How does a protein grip a patch where greasy side chains sit right beside charged ones? The target, a putative redox protein from Halovivax annotated as a regulator of disulfide bond formation, poses this problem across a helical surface and an adjoining loop. The binder is a nanobody.

Target sequence: MTNPSDADVTIDSRGATCPGPLMDLIGRVKTLDPGTTVALRTSERNSTTDVPAWLDEAGHDLVEIDEGDDEWTIYLEVT

Starting nanobody: QVQLQESGGGLVQAGGSLRLSCAASGTISSDNVMGWYRQAPGKEREFVATISSDGSTNYADSVKGRFTISRDNAKNTVYLQMNSLKPEDTAVYYCAVLVLYRGSYARASLYWGQGTQVTVSS

In silico complex, binder last:
Amino acid sequence: MTNPSDADVTIDSRGATCPGPLMDLIGRVKTLDPGTTVALRTSERNSTTDVPAWLDEAGHDLVEIDEGDDEWTIYLEVT
Amino acid sequence: QVQLQESGGGLVQAGGSLRLSCAASGTISSDNVMGWYRQAPGKEREFVATISSDGSTNYADSVKGRFTISRDNAKNTVYLQMNSLKPEDTAVYYCAVLVLYRGSYARASLYWGQGTQVTVSS
Repeated sequence: MTNPSDADVTIDSRGATCPGPLMDLIGRVKTLDPGTTVALRTSERNSTTDVPAWLDEAGHDLVEIDEGDDEWTIYLEVT
Repeated sequence: QVQLQESGGGLVQAGGSLRLSCAASGTISSDNVMGWYRQAPGKEREFVATISSDGSTNYADSVKGRFTISRDNAKNTVYLQMNSLKPEDTAVYYCAVLVLYRGSYARASLYWGQGTQVTVSS
């Protein structure tokens, strides 16, 4: 079971609408070394589609999407 | 290429107001999201506000009711009206633009300005 505190970096973008969570992620990933794990917290369902698509194009690894009550945590690894 | 130029920063007393502007130039698709982030000394850059090309807005909880984001699509310019400023609003404010490729976020590119200093004295 993945916990946001288990990732190297946690980005809390809950409350933001599309594409706020993606913007937060893109900006932060530019500062991170390969191998860094990131937990992105979002309350926007569209993030579960937009973020994986961006990760794939950018060459980063999607690890898992954990679904909660009207919120998601997207786990990824910088590559 | 997109270039961003912020203006409007400065020193203001607590309770005061400032208006930031950011003009985007270069090749920008009409489908973009403009916004503001800020970075206080010793802290990570944090989200402040965004506005989509259709006018939809989003704000950080810490600024709701005090800051208003707006844009002029014809000028590719975004504004941030900051009222009731507090010392904790002191930061370098960065303009940001997310430019979509063919309406998709998969190849979206994020651009930053150089930042403008806002200092709120007590």

All structures and binding effects here are computed, not measured, and may be mistaken. Residues are numbered sequentially along each chain, not by an antibody scheme. Each round mutates the best nanobody so far, called the reference, and is compared with it.

## Round 1

The nanobody's S53, in CDR2, has no steady contact with the target. S53V: keep or toss, binding-wise?

Either, as predicted binding is about the same. Valine finds no partner either, and the binder's N58 loses its contact with the target's A16. The starting design remains the reference.

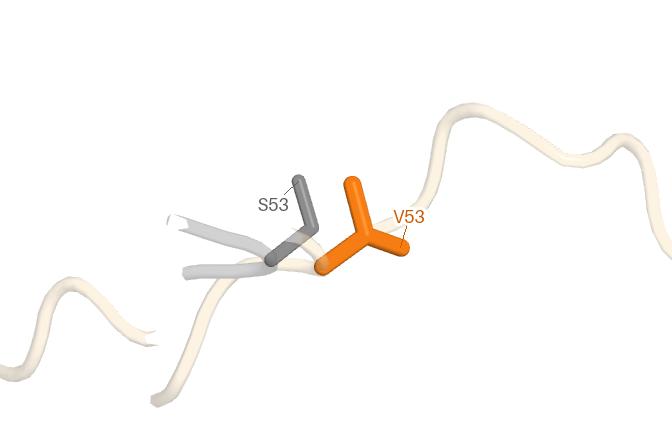
S53V, with no target residue near enough to draw; close-ups show old side chains in gray, new ones in orange and target residues in blue. Only one of the repeated predictions is pictured each time, with dashes for its possible hydrogen bonds; only those that persist from model to model count as bonds in the text.

## Round 2

The binder's V33 (CDR1) rests on the target's P19 and M23, N58 (CDR2) meets A16, and A96 (CDR3) grazes M23. Is V33I+N58Y+A96L tolerated without loss of affinity?

No, predicted affinity falls steeply, and no reliable binding pose emerges. Three larger side chains may crowd the interface, but none can be blamed individually.

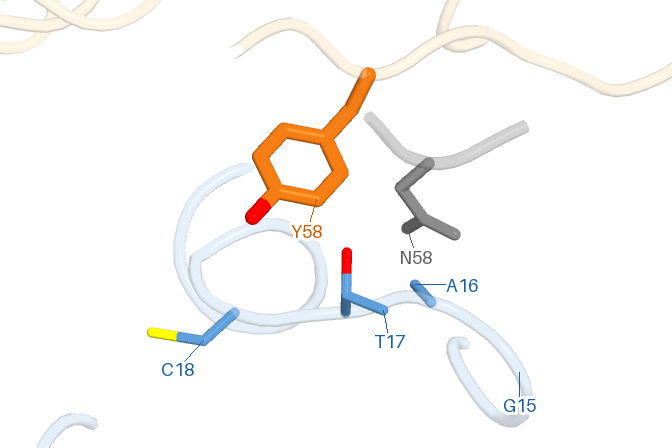
N58Y beside the target's G15, A16, T17 and C18.

## Round 3

The binder's N58 touches the target's A16. In CDR3, L98 covers the target's P19 and M23, while Y105 lies against C18, P19, L22 and D50. How does N58R+L98Y+Y105D change binding?

It severely erodes predicted binding, leaving the pose uncertain. Two new charges and a bulky ring may all fit poorly on this largely nonpolar patch.

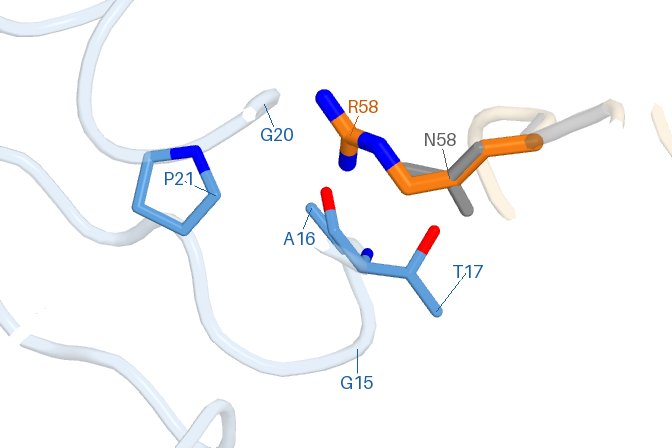
N58R, laid onto the reference pose, near the target's G15, A16, T17, G20 and P21.

## Round 4

The binder's V33 sits against the target's P19 and M23. Should V33T be avoided?

No, it boosts predicted binding and becomes the reference. Threonine touches the same two residues, so the contacts do not explain the gain. It keeps valine's small, branched shape while adding a hydroxyl, which may suit a partly exposed spot.

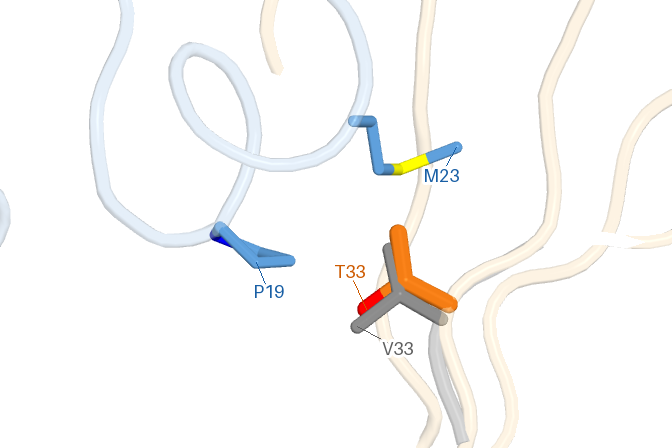
V33T beside the target's P19 and M23.

## Round 5

In CDR3, A96 brushes the target's M23 and A106 nestles against its A53. A96M+A106D: keep or toss?

Toss; modelled binding is far worse, with no dependable pose. Methionine may need more room than is available, or aspartate may be ill suited to a contact between two methyl groups.

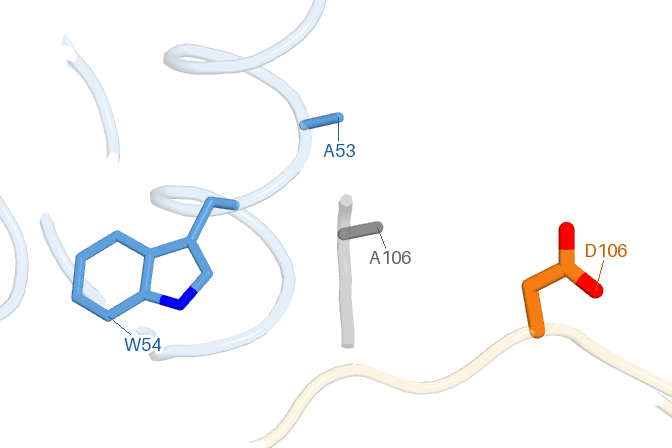
A106D, laid onto the reference pose, near the target's A53 and W54.

## Round 6

The binder's N58 meets the target's A16. L110, in CDR3, leans on the target's I26 and hydrogen-bonds through its backbone to K30. Is N58F+L110W tolerated?

No, much of the predicted affinity is lost, and the complex cannot be placed with confidence. Either aromatic ring could be too bulky for its site.

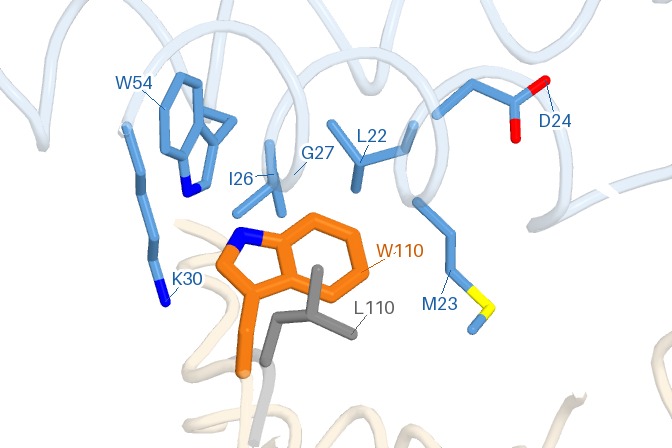
L110W, laid onto the reference pose, among target residues including M23, I26, G27, K30 and W54.

## Round 7

The binder's Y105 spans the target's C18, P19, L22 and D50. What does Y105R do to binding?

It sharply weakens predicted binding, and no convincing pose remains. Arginine could in principle pair with D50, but it probably cannot replace a flat ring lying against the three nonpolar residues.

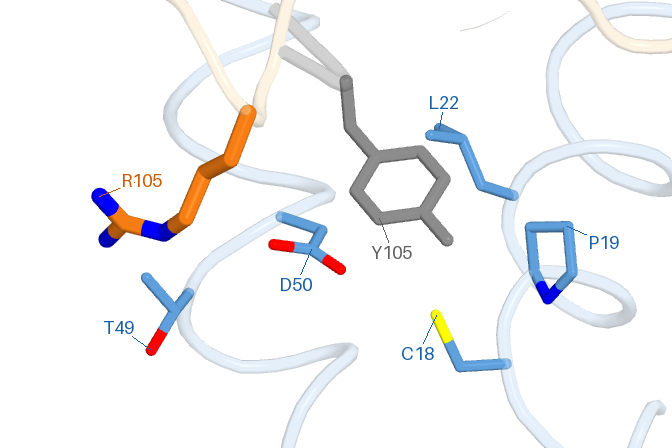
Y105R near the target's C18, P19, L22, T49 and D50.

## Round 8

The binder's S53 has no steady partner, while R107, in CDR3, lies along the target's E57 and forms a salt bridge with it. Should S53V+R107F be avoided?

No, predicted binding improves, and both mutations enter the reference. V53 still makes no lasting contact, and F107 rests on E57 without a salt bridge. Since S53V alone was neutral in round 1, R107F is the likelier cause. An exposed ion pair may be worth less than covering the glutamate's hydrocarbon stem.

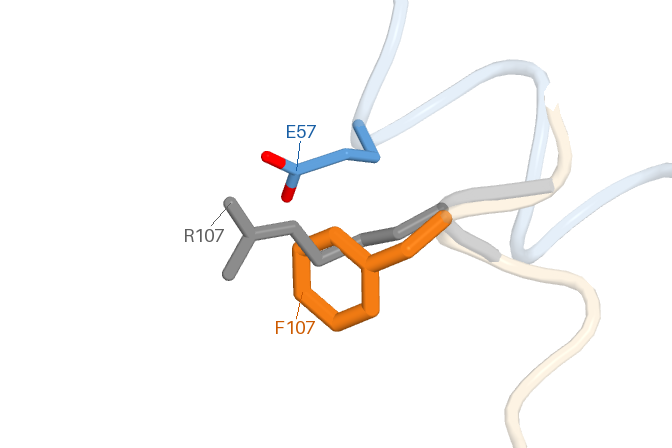
R107F beside the target's E57.

## Round 9

The binder's T33 touches the target's P19 and M23, and F107 touches E57. T33M+F107Y: keep or toss?

Toss; computed binding worsens greatly. Y107 still meets E57, but M33 holds only P19. The missing M23 contact suggests that a long chain fits badly at 33, though the tyrosine's hydroxyl could also contribute.

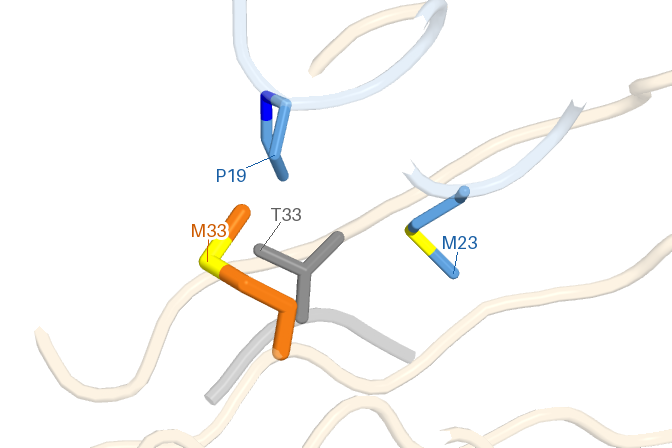
T33M beside the target's P19 and M23.

## Round 10

The binder's D31 (CDR1) and S56 (CDR2) lack steady target contacts, while T33 rests on the target's P19 and M23. Is D31I+T33I+S56I tolerated without loss of affinity?

No, predicted affinity drops. I31 and I56 gain no partners, and I33 keeps both of threonine's. The binder's L110, which in the reference also reaches the target's M23, loses that contact, hinting at a shift around the methionine.

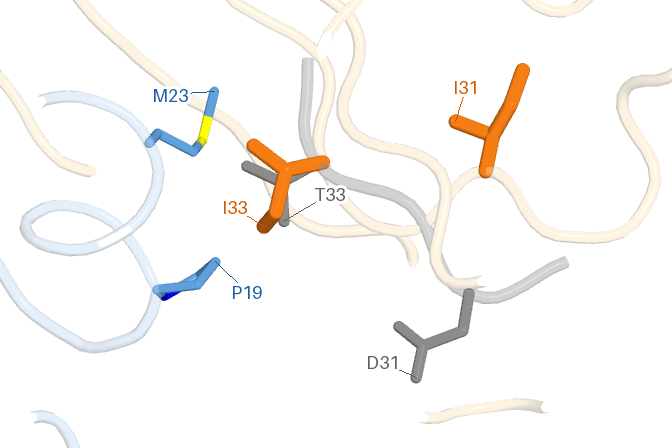
T33I and D31I, with the target's P19 and M23.

## Round 11

In CDR3, F107 lies on the target's E57, A108 makes a backbone hydrogen bond to W54, and L110 covers M23 and I26. How does F107L+A108E+L110P change binding?

It badly erodes predicted binding, and the pose becomes unreliable. Proline could distort the loop, and glutamate brings negative charge toward an acidic helix, but the three effects cannot be separated.

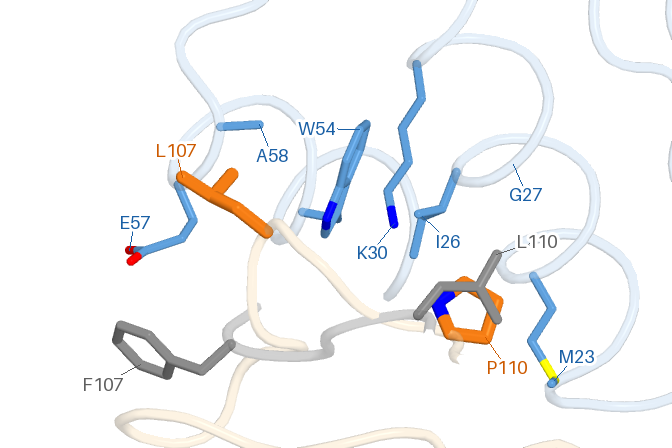
L110P and F107L among target residues including M23, I26, K30, W54 and E57.

## Round 12

The binder's L98 bridges the target's P19 and M23. Should L98V be avoided?

Yes, predicted binding drops steeply. Valine retains M23 but loses P19, and the binder's L110 also slips off M23. Both residues are hydrophobic, so leucine's extra reach appears to be what matters.

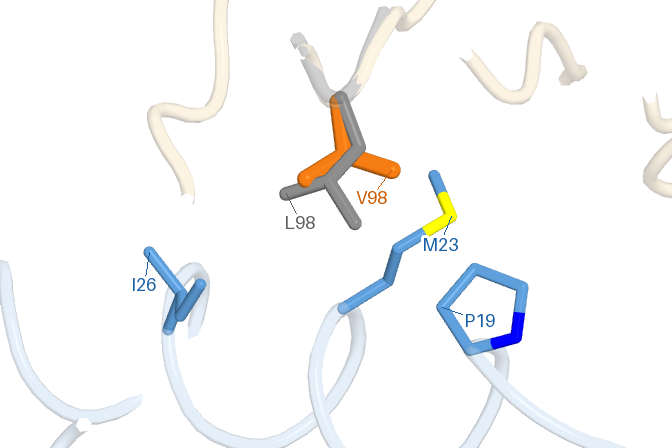
L98V near the target's P19, M23 and I26.

## Round 13

The backbone of the binder's A108 hydrogen-bonds to the target's W54. A108P: keep or toss?

Toss; modelled binding is much worse, with no trustworthy pose. Proline restricts the backbone and has no amide hydrogen, so it may bend the loop out of the shape this bond requires.

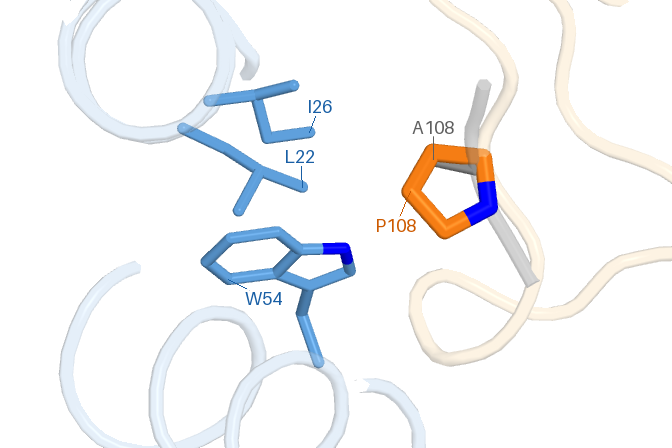
A108P near the target's L22, I26 and W54.

## Round 14

The binder's T33 contacts the target's P19 and M23, while S56 has no steady partner. Is T33I+S56T tolerated?

No, predicted affinity declines. T56 gains no contact, I33 touches only P19, and the binder's L110 again loses M23. Suspicion falls on T33I, which this round shares with round 10.

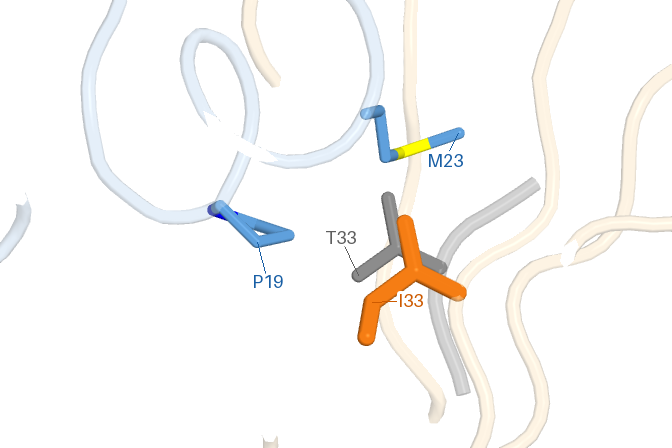
T33I, from the double mutant, beside the target's P19 and M23.

## Round 15

The binder's T33 again starts out against the target's P19 and M23. What does T33I alone do to binding?

It erodes predicted binding. Isoleucine touches both residues, yet the binder's L110 loses M23 once more. This mutation is enough to account for the declines in rounds 10 and 14, perhaps because its extra bulk disturbs the fit around the methionine.

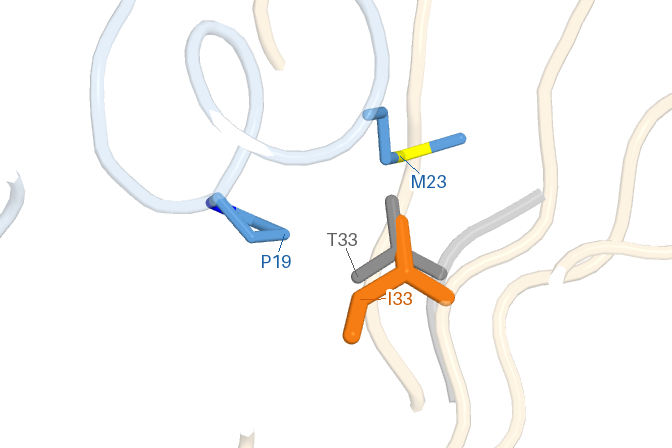
T33I alone, beside the target's P19 and M23.

## Round 16

The binder's F107 rests on the target's E57, and L110 on its M23 and I26. Should F107R+L110R be avoided?

Yes, predicted binding falls drastically, and no credible pose is found. Earlier references accommodated R107, so L110R is the stronger suspect. It would put a positive charge on a greasy patch close to the target's K30.

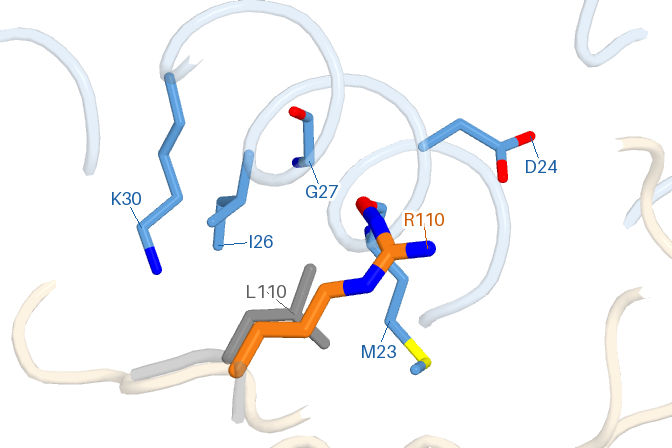
L110R near the target's M23, D24, I26, G27 and K30.

## Round 17

The binder's D31 has no steady contact, S52 (CDR2) grazes the target's P19, and F107 lies on E57. D31I+S52V+F107L: keep or toss?

Keep; predicted binding improves, and all three join the reference. I31 has no steady partner, V52 lightly touches the target's C18 as well as P19, and L107 stays on E57. A little more nonpolar contact at the target's loop may help, but no mutation can be credited alone. F107L's presence here suggests that it was not the main trouble in round 11.

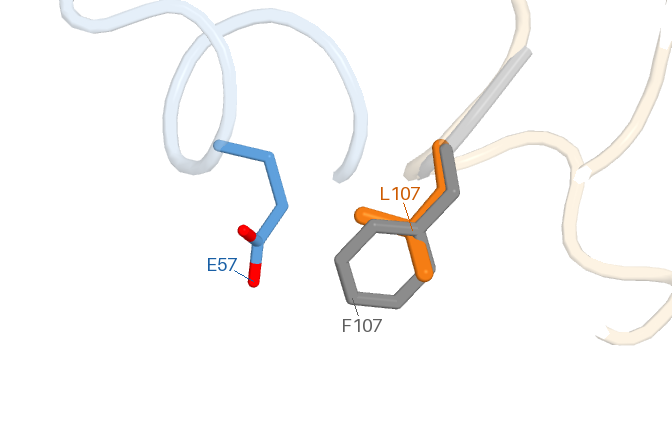
F107L beside the target's E57.

## Round 18

The binder's T50, in CDR2, sits against the target's M23. Is T50V tolerated without loss of affinity?

Yes, with predicted affinity about unchanged, so the reference keeps T50. Valine preserves the M23 contact, although the binder's N58 loses the target's A16. Shape seems to matter more here than the hydroxyl does.

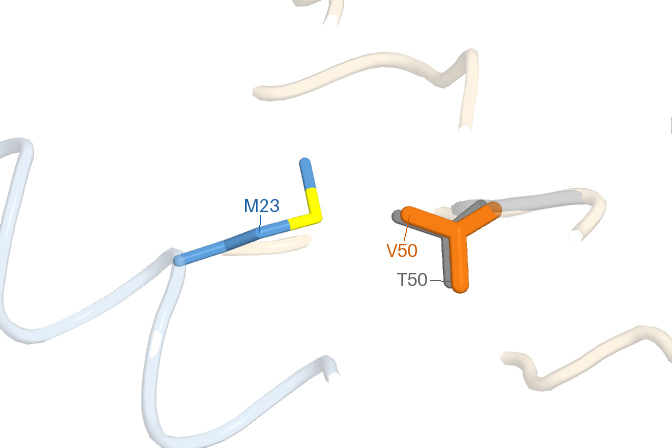
T50V beside the target's M23.

## Round 19

The binder's Y105 covers the target's C18, P19, L22 and D50. How does Y105E change binding?

It greatly weakens predicted binding and leaves no well-defined pose. Glutamate may be repelled by D50, but arginine also fared badly, so loss of the ring is the likelier common cause.

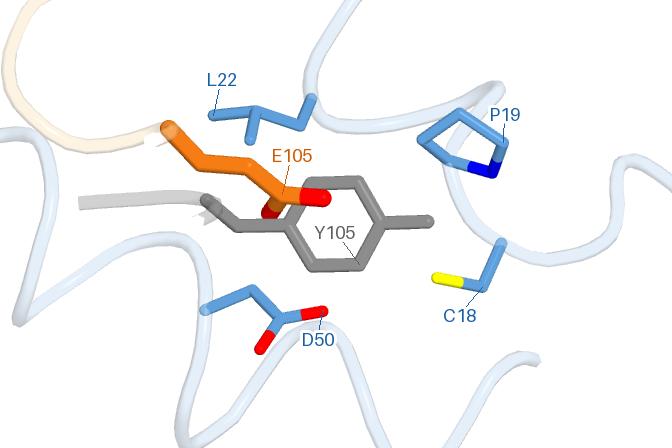
Y105E near the target's C18, P19, L22 and D50.

## What this target wants

The best design is the reference from round 17. It differs from the start by D31I+V33T+S52V+S53V+R107L and is predicted to bind far better, with a confidently modelled interface.

Final nanobody: QVQLQESGGGLVQAGGSLRLSCAASGTISSINTMGWYRQAPGKEREFVATIVVDGSTNYADSVKGRFTISRDNAKNTVYLQMNSLKPEDTAVYYCAVLVLYRGSYALASLYWGQGTQVTVSS

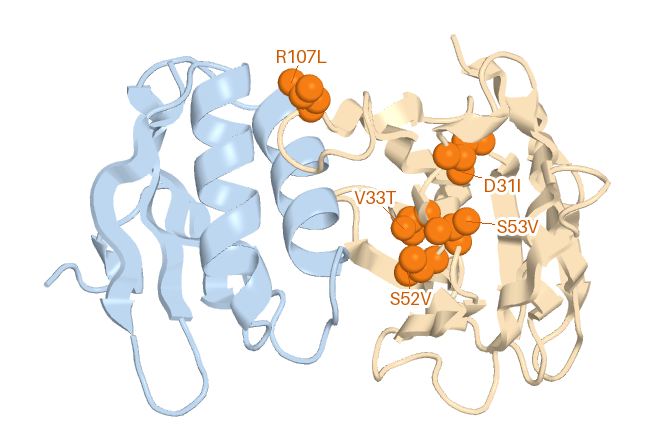
The final complex, with the target in pale blue, the binder in pale orange and side chains that differ from the start as orange spheres.

The predictions favor a closely fitted, mostly nonpolar cover over the target's P19 and M23. On the binder, that means threonine at 33, threonine or valine at 50, and leucine's full reach at 98. They also favor keeping the Y105 ring against the target's C18, P19, L22 and D50, and L110 against M23 and I26. Position 107 appears to prefer phenylalanine or leucine to a salt bridge with the target's E57.

Hydrogen bonds complete the modelled interface, from the binder's A108 and L110 backbones to the target's W54 and K30, and from framework Y37 to D24. The binder's E44, N58 and A106 rest on the target's R28, A16 and A53, respectively, though none is tested alone.

The clearest things to avoid, by these predictions, are a larger side chain at 33, a shorter one at 98, either charge at 105 and proline at 108. Bulky or charged replacements at 58, 96, 106 and 110 also look risky, but that evidence comes only from combined mutations.